A binder for this bacterial lysozyme faces a chemically mixed surface, where loops rich in glycine and alanine lie among lysines and exposed nonpolar side chains. It has to cover that surface while compensating the polar groups that lose their water.

Target sequence: MRASVSSKFLDFTKPLEGYVEYMYADIKGLVTVGIGNLIDPVNTATSLPFVDKKTGRRATKQEIVAEWNLIKDPRGTRGLARKGHRACAPLTKLRLTEAAIHDLCERKLNSNEANLKKVTEFQAFDSWPADAQLALLSMAWAMGPGFASAGKWPKFRKACGAMDFDAAAANCQMSTTGNPGLIKRNTENQTLLRNAAAVLAGEADGFYNRETLYWPQINAKPVAM

Starting minibinder, 93 residues: GIVFTKDEFDDFFDILEGENYGEEDYNSEDDEDVESLEEINKALKAYFVEGSVSLESLSPSAQEAIRFLESVMRDYFEENGKDSFLEYLESIS

The predicted pose of the binder on its target:
Amino acid sequence: MRASVSSKFLDFTKPLEGYVEYMYADIKGLVTVGIGNLIDPVNTATSLPFVDKKTGRRATKQEIVAEWNLIKDPRGTRGLARKGHRACAPLTKLRLTEAAIHDLCERKLNSNEANLKKVTEFQAFDSWPADAQLALLSMAWAMGPGFASAGKWPKFRKACGAMDFDAAAANCQMSTTGNPGLIKRNTENQTLLRNAAAVLAGEADGFYNRETLYWPQINAKPVAM
Amino acid sequence: GIVFTKDEFDDFFDILEGENYGEEDYNSEDDEDVESLEEINKALKAYFVEGSVSLESLSPSAQEAIRFLESVMRDYFEENGKDSFLEYLESIS
């Protein structure tokens, strides 16, 4: 991905996902940390450098498993999945440091990029405008890097394969039924893809370039010749 | 050929498809003509766990899903030094 995308991804993603240093249950009862980083099943959590909130001491594997199971709430007795992440704050003794969350997010972002490029219509990803790269990475963050791998998203994939980012913007909406939090992500993704289309239309005149991330908004107008 | 126990496949499946993959939350409007997630998952288990089907006998969408997952698994094992996956690929080639 372009340097402008990797440097801005956390600022883009925090308003969409939140920022939580401790383990919590998401709305589906899956254990989560950071910026919507899933750490379910438990073996994905035990590899992370959790520390004691009070002392900063590195947690043992057994301490991570115990807190993970508490937050997992397999019997549903605490209702943690329906109470939001703040209900988990007083129950947790462990956190990730800011540096550990940034490293976790960077690794996931790089892994998602590598896997997205395995989709035929996304193979030219490195040549896309920065805004289009961020849009695809945003979709993969919400849906996983395999979201289009089973014949899914045929109109979006066709548009991306043709580098027709206006058509991609018209076909990038995720279902918001039962998940109104995706409304904002859909709006941001459409803005990003429309910016990318404007970059391609204006780059030959030297007005835009592909390396620059124009998000949140493409502000400069092409000069009429 | 059978590559994974059910438990091994379930662990890799969570890594490979991403977490919270809900059909209702993640489908586009034009996906209604595509195989259901349940049908794709049955094909994945038949191929990776049971070894009961060849790739060529599956639908185009199932073949695409399997090729994607094999590519992700290959990268995972190469990055993590998991010689067992490379041995598996050699045994089916």
């Amino acid at each position: 991905m372009r340097a402008s995308v990797s440097s801005k991804f956390l600022d883009f993603t925090k308003p969409l996902e939140g920022y939580v240093e401790y383990m919590y249950a998401d709305i589906k009862g899956l254990v989560t940390v950071g910026i919507g980083n899933l750490i379910d099943p438990v073996n994905t959590a035990t590899s992370l450098p959790f520390v004691d909130k009070k002392t900063g001491r590195r947690a043992t594997k057994q301490e991570i498993v115990a807190e993970w199971n508490l937050i997992k709430d397999p019997r549903g007795t605490r209702g943690l999945a329906r109470k939001g992440h703040r209900a988990c704050a007083p129950l947790t003794k462990l956190r990730l440091t800011e540096a550990a969350i940034h490293d976790l997010c960077e690794r996931k972002l790089n892994s998602n990029e590598a896997n997205l490029k395995k989709v035929t219509e996304f193979q030219a990803f490195d040549s896309w405008p920065a805004d289009a790269q961020l849009a695809l990475l945003s979709m993969a963050w919400a849906m996983g890097p395999g979201f289009a791998s089973a014949g899914k998203w045929p109109k979006f994939r066709k548009a991306c394969g043709a580098m027709d980012f206006d058509a991609a913007a018209a076909n990038c909406q995720m279902s918001t039924t039962g998940n109104p939090g995706l409304i904002k992500r859909n709006t941001e993704n459409q803005t990003l893809l429309r910016n990318a289309a404007a970059v391609l239309a204006g780059e030959a005149d030297g007005f835009y370039n592909r390396e620059t991330l124009y998000w949140p908004q493409i502000n400069a107008k092409p000069v009429a010749m | 050929g059978i590559v994974f126990t059910k438990d091994e496949f379930d662990d890799f499946f969570d890594i490979l498809e991403g977490e919270n993959y809900g059909e209702e939350d993640y489908n586009s409007e034009d996906d209604e003509d595509v195989e259901s997630l349940e049908e794709i998952n049955k094909a994945l288990k038949a191929y990776f766990v049971e070894g009961s089907v060849s790739l060529e006998s599956l639908s185009p969408s199932a073949q695409e899903a399997i090729r994607f997952l094999e590519s992700v698994m290959r990268d995972y094992f190469e990055e993590n030094g998991k010689d067992s996956f490379l041995e598996y690929l050699e045994s089916i080639s």

All structures are computed, and each effect rests on a prediction of the interface, not a measurement. Each step mutates the parent, the best design so far.

## Step 1: D31Y+S61I

Binder loop residue Asp31 lies against target Lys152 and hydrogen-bonds to the Trp153 backbone, while Ser61, in the binder's third helix, grazes target Ser149 through Gly151. Predicted affinity for D31Y+S61I is lower than the parent's. The variant cannot be placed reliably. Losing the aspartate's hydrogen bond is a plausible cause, though either mutation could be responsible.

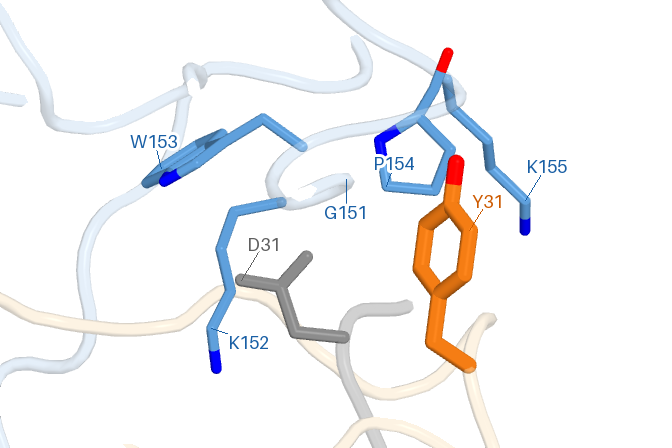
D31Y overlaid on the parent's pose near target Lys152 and Trp153, with the old side chain gray, the new one orange and target residues blue. Only one of the repeated predictions is pictured each time, with dashes for its possible hydrogen bonds; the text follows the consensus of the predictions, so the two can differ.

## Step 2: D30T+F68R

Binder loop residue Asp30 touches target Pro154 and hydrogen-bonds to the Lys155 backbone. Phe68, in binder helix 3, covers target Asn115, Lys118, Val119, Gly146 and Ser149. The modeled complex bearing D30T+F68R is likely much looser than the parent's. Its geometry is uncertain, but arginine would replace aromatic packing with positive charge beside a lysine.

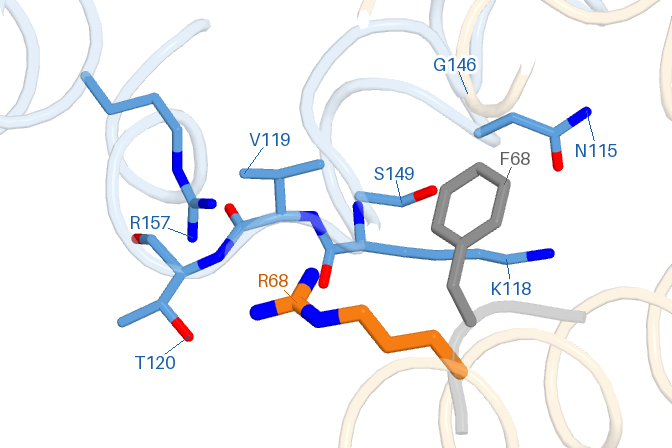
F68R overlaid on the parent's pose near target Asn115, Lys118 and Val119.

## Step 3: Y26W

Tyr26, in the binder loop, rests on target Met143. The Y26W variant is predicted to keep about the same affinity, and the parent stays. The binder shifts, leaving tryptophan just brushing target Trp153. New contacts with target Lys152 and Ala150 may offset a lost backbone hydrogen bond to Ser149.

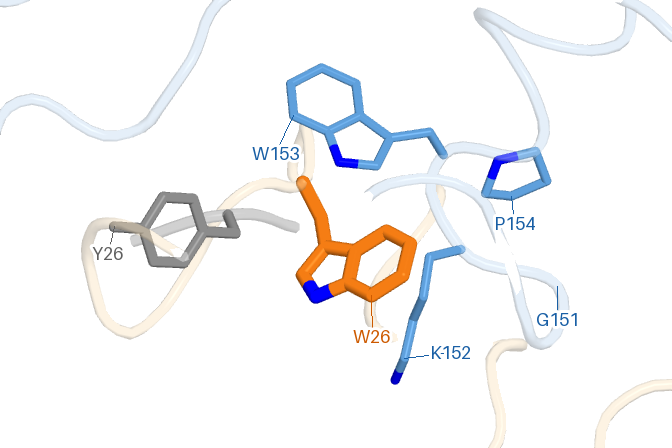
Y26W near target Lys152 and Trp153, with the parent overlaid on the new pose.

## Step 4: E19G+F68V

Glu19, in binder helix 1, has no persistent target contact, whereas Phe68 fills the patch around target Val119. As modeled, E19G+F68V appears to impair binding. No dependable pose emerges. Valine may be too short to replace the ring, and glycine may also weaken the helix.

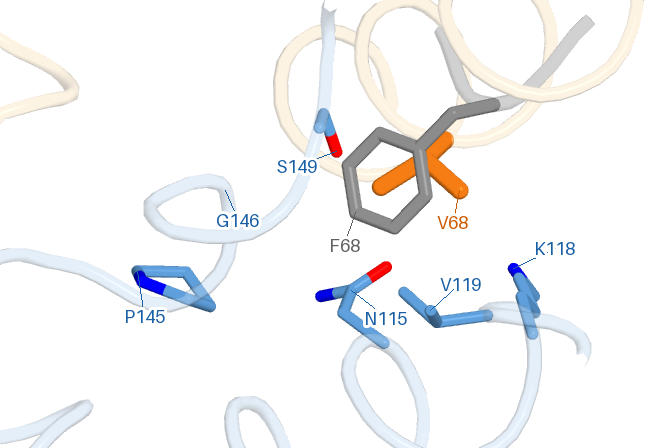
F68V beside target Asn115, Lys118 and Val119.

## Step 5: I40T

Ile40, in binder helix 2, sits against target Ala150. For I40T, we expect weaker binding than the parent's. Threonine hardly reaches the alanine, suggesting that this methyl group prefers a larger, nonpolar partner. Elsewhere, binder Glu64 gains a hydrogen bond to the target backbone and binder Asp31 loses one.

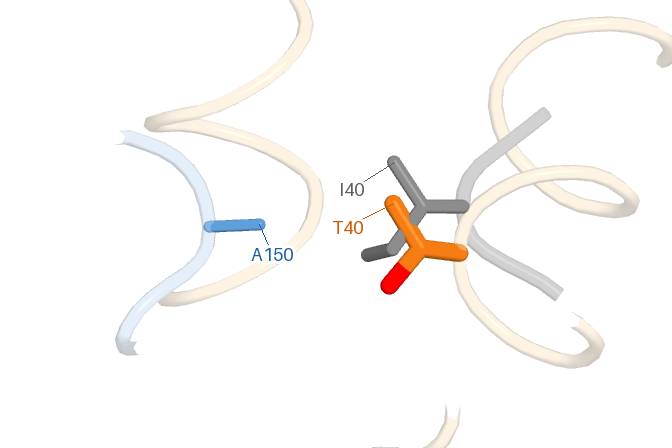
I40T beside target Ala150.

## Step 6: E64K+V72L

In binder helix 3, Glu64 touches target Ser149, hydrogen-bonds to the Gly151 backbone and forms a salt bridge with Arg157. Binder Val72 meets target Asn115 and Lys118. By prediction, the E64K+V72L mutant should bind far less avidly than the parent. Its placement is unresolved, but charge reversal opposite Arg157 is a likely contributor.

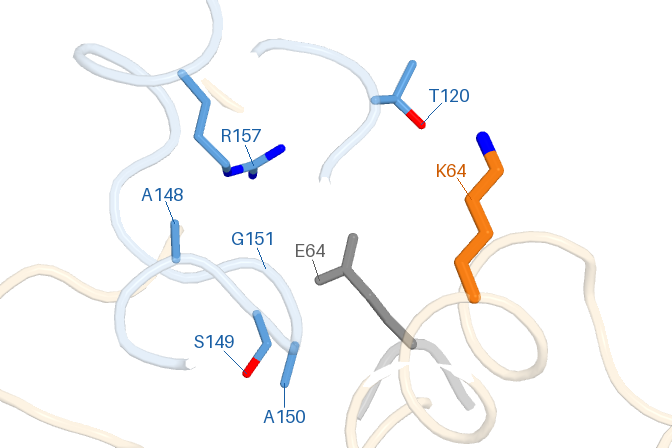
E64K near target Ser149, Gly151 and Arg157.

## Step 7: S61M+E64V

Binder Ser61 skims the target loop around Ala150, a helical turn from where Glu64 pairs with target Arg157. Computed affinity for S61M+E64V is far lower than the parent's. No reliable contacts can be assigned. Valine, like lysine, removes the carboxylate, which could explain both results, although neither step changes Glu64 alone.

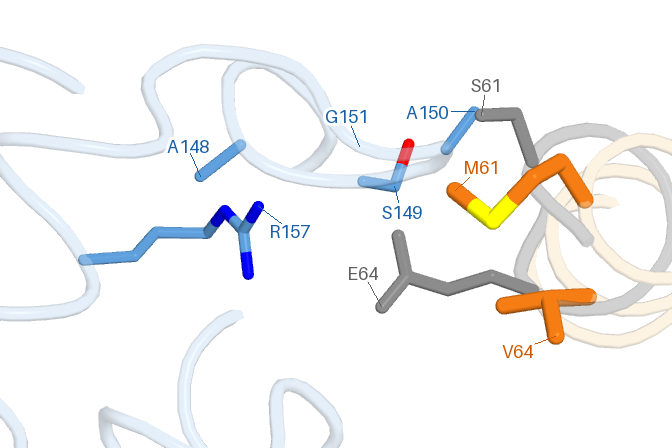
S61M+E64V near target Ser149, Ala150 and Arg157.

## Step 8: G18I

Gly18, in binder helix 1, makes no lasting target contact. The modeled complex bearing G18I is likely tighter than the parent's, and the mutation is carried forward. Isoleucine makes no lasting contact either, but binder Tyr21 gains a hydrogen bond to target Ser149. Replacing a flexible glycine may steady the helix and help indirectly.

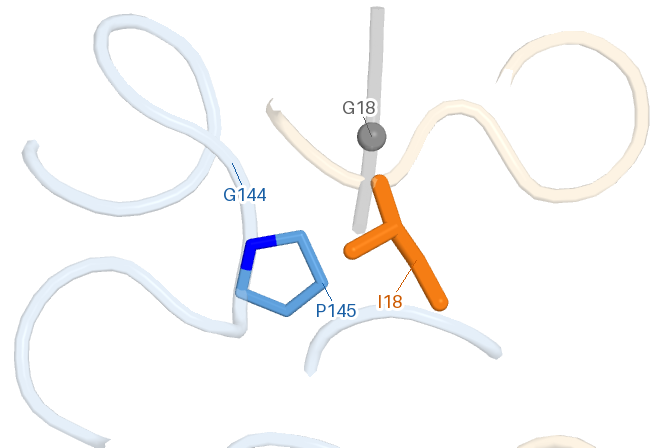
G18I with target Gly144 and Pro145.

## Step 9: V34F+D75T

Binder loop residue Val34 now touches target Lys152 and Pro154, and Asp75, in binder helix 3, forms a salt bridge with target Lys118. The V34F+D75T variant loses predicted affinity. Phenylalanine lies against target Gly151 and Lys152, while threonine hydrogen-bonds to Lys118. Trading a charge pair for a neutral bond may be the cost, though the altered packing could also matter.

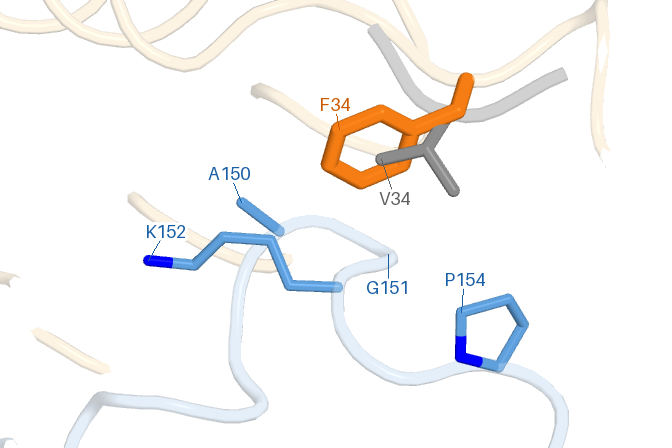
V34F near target Gly151, Lys152 and Pro154.

## Step 10: I15T+Y21H

In binder helix 1, Ile15 rests on target Pro41 and Tyr21 hydrogen-bonds to target Ser149. In the model, I15T+Y21H appears to impair binding severely. The pose is uncertain. Threonine offers less nonpolar surface and histidine has a shorter reach, so both contacts may suffer.

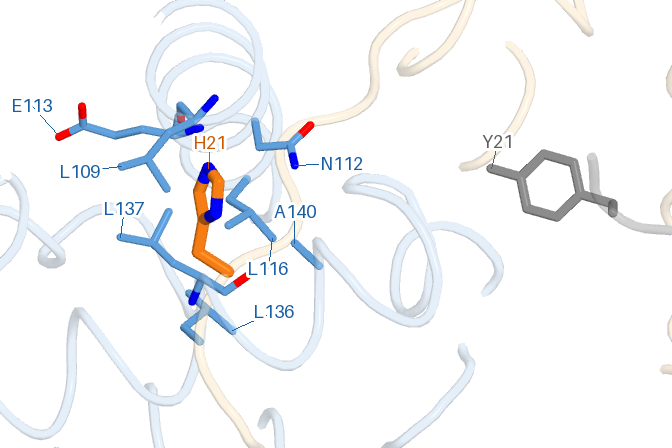
Y21H overlaid on the parent's pose, with target Asn112, Glu113 and Leu116.

## Step 11: V3E+E23K

Val3, near the binder's N terminus, has no stable target contact, while loop residue Glu23 forms a salt bridge with target Lys28. For V3E+E23K, we expect stronger binding than the parent's, and both mutations are kept. Lys23 pairs with target Asp26 and still holds Lys28 through packing and a backbone hydrogen bond. Binder Ile15, Tyr26 and Phe68 gain contacts with target Asp40, Asn179 and Pro145, respectively. Glu3 remains unengaged, so the new charge pair is the likelier, though unproven, cause.

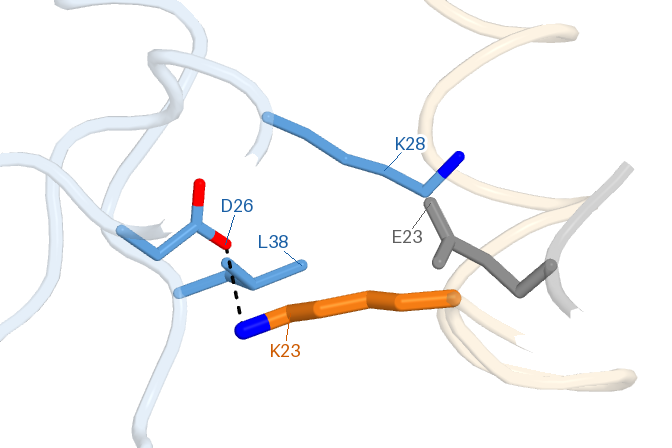
E23K near target Asp26 and Lys28, with the parent overlaid on the new pose.

## Step 12: K23R+F68V

Binder Lys23 engages target Asp26 and Lys28, and the patch beneath binder Phe68 now includes target Pro145. The K23R+F68V mutant is predicted to bind far less avidly than the parent. It has no trustworthy pose. The recurrence of F68V points to lost ring packing, though arginine may add its own penalty.

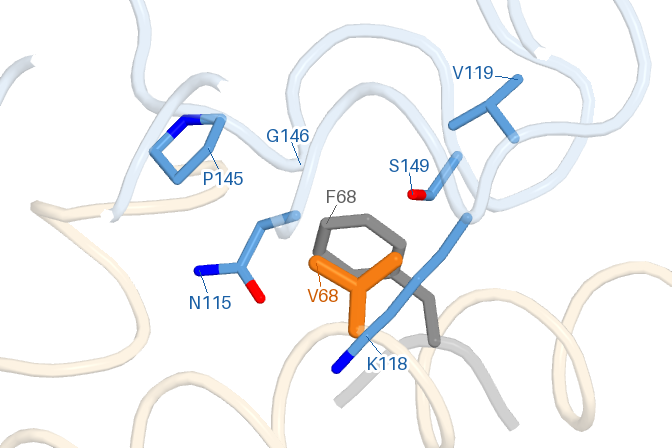
F68V near target Val119, Pro145 and Gly146.

## Step 13: D25W+E29L

In the binder loop, Asp25 forms a salt bridge with target Lys152, and Glu29 lightly touches target Gln173. Predicted affinity for D25W+E29L is far lower than the parent's. The new contacts cannot be established, but bulky nonpolar residues would forfeit the acids' attraction to this lysine-bearing surface.

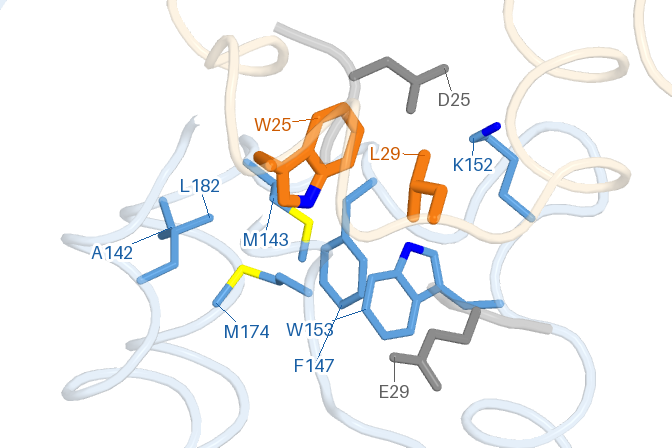
D25W+E29L overlaid on the parent's pose near target Met143, Lys152 and Trp153.

## Step 14: I15P+F68L

Binder Ile15 lies against target Asp40, and binder Phe68 still covers the patch around target Val119. The computed complex bearing I15P+F68L is likely much looser than the parent's. No clear arrangement emerges. Proline may disrupt helix 1, and leucine lacks the ring's broad, flat face.

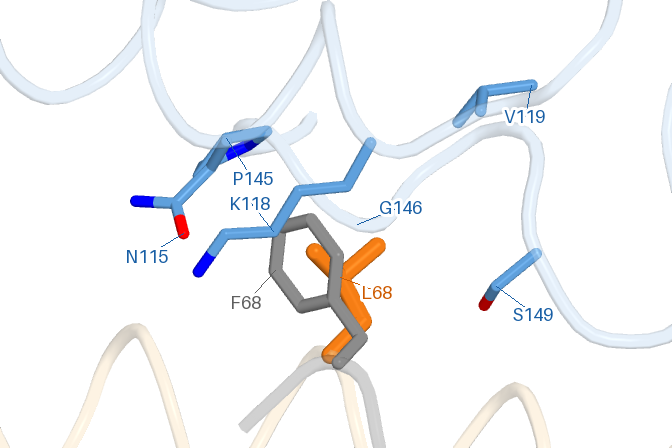
F68L near target Lys118, Val119 and Pro145.

## Step 15: I15Y+E17F

In binder helix 1, Ile15 contacts target Asp40, while Glu17 has no consistent partner on the target. The I15Y+E17F variant gains predicted affinity and becomes the parent. Tyr15 spreads across target Leu38, Pro41 and Thr44, and binder Ile18 now reaches Leu38 too. Phe17 has no steady contact, so broader packing by tyrosine is the simpler explanation, although the mutations are not tested separately.

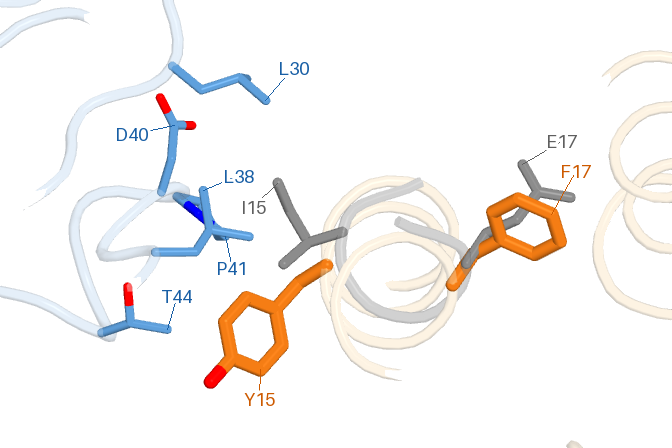
I15Y+E17F with target Leu38, Pro41 and Thr44.

## The resulting design

The best design carries V3E+I15Y+E17F+G18I+E23K. It is predicted to bind far better than the starting design, with a confidently modeled interface.

Final sequence: GIEFTKDEFDDFFDYLFIENYGKEDYNSEDDEDVESLEEINKALKAYFVEGSVSLESLSPSAQEAIRFLESVMRDYFEENGKDSFLEYLESIS

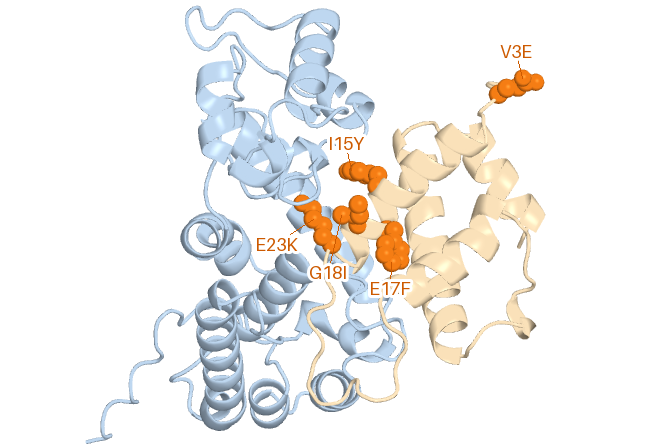
The final complex, with the target pale blue, the binder pale orange and side chains that differ from the start as orange spheres.

## What the target asks of a binder

On binder helix 3, the predictions favor an aromatic Phe68 over target Val119 and Pro145, flanked by acids at 64 and 75 that pair with target Arg157 and Lys118. In the binder loop, they favor aspartates at 25, 30 and 31 facing target Lys152 through Lys155, but lysine at 23 facing target Asp26. Nonpolar packing completes the interface: binder Ile40 covers target Ala150, and binder Tyr15 and Ile18 meet target Leu38, while Tyr21 on the same helix hydrogen-bonds to target Ser149.

The predictions disfavor replacing Phe68 with an aliphatic or charged residue, removing the acids that face the target's basic patches, placing threonine at 15 or 40, and putting proline or glycine in helix 1. Most of these preferences are inferred from paired mutations; only those for isoleucine at 18 and 40 rest on single changes.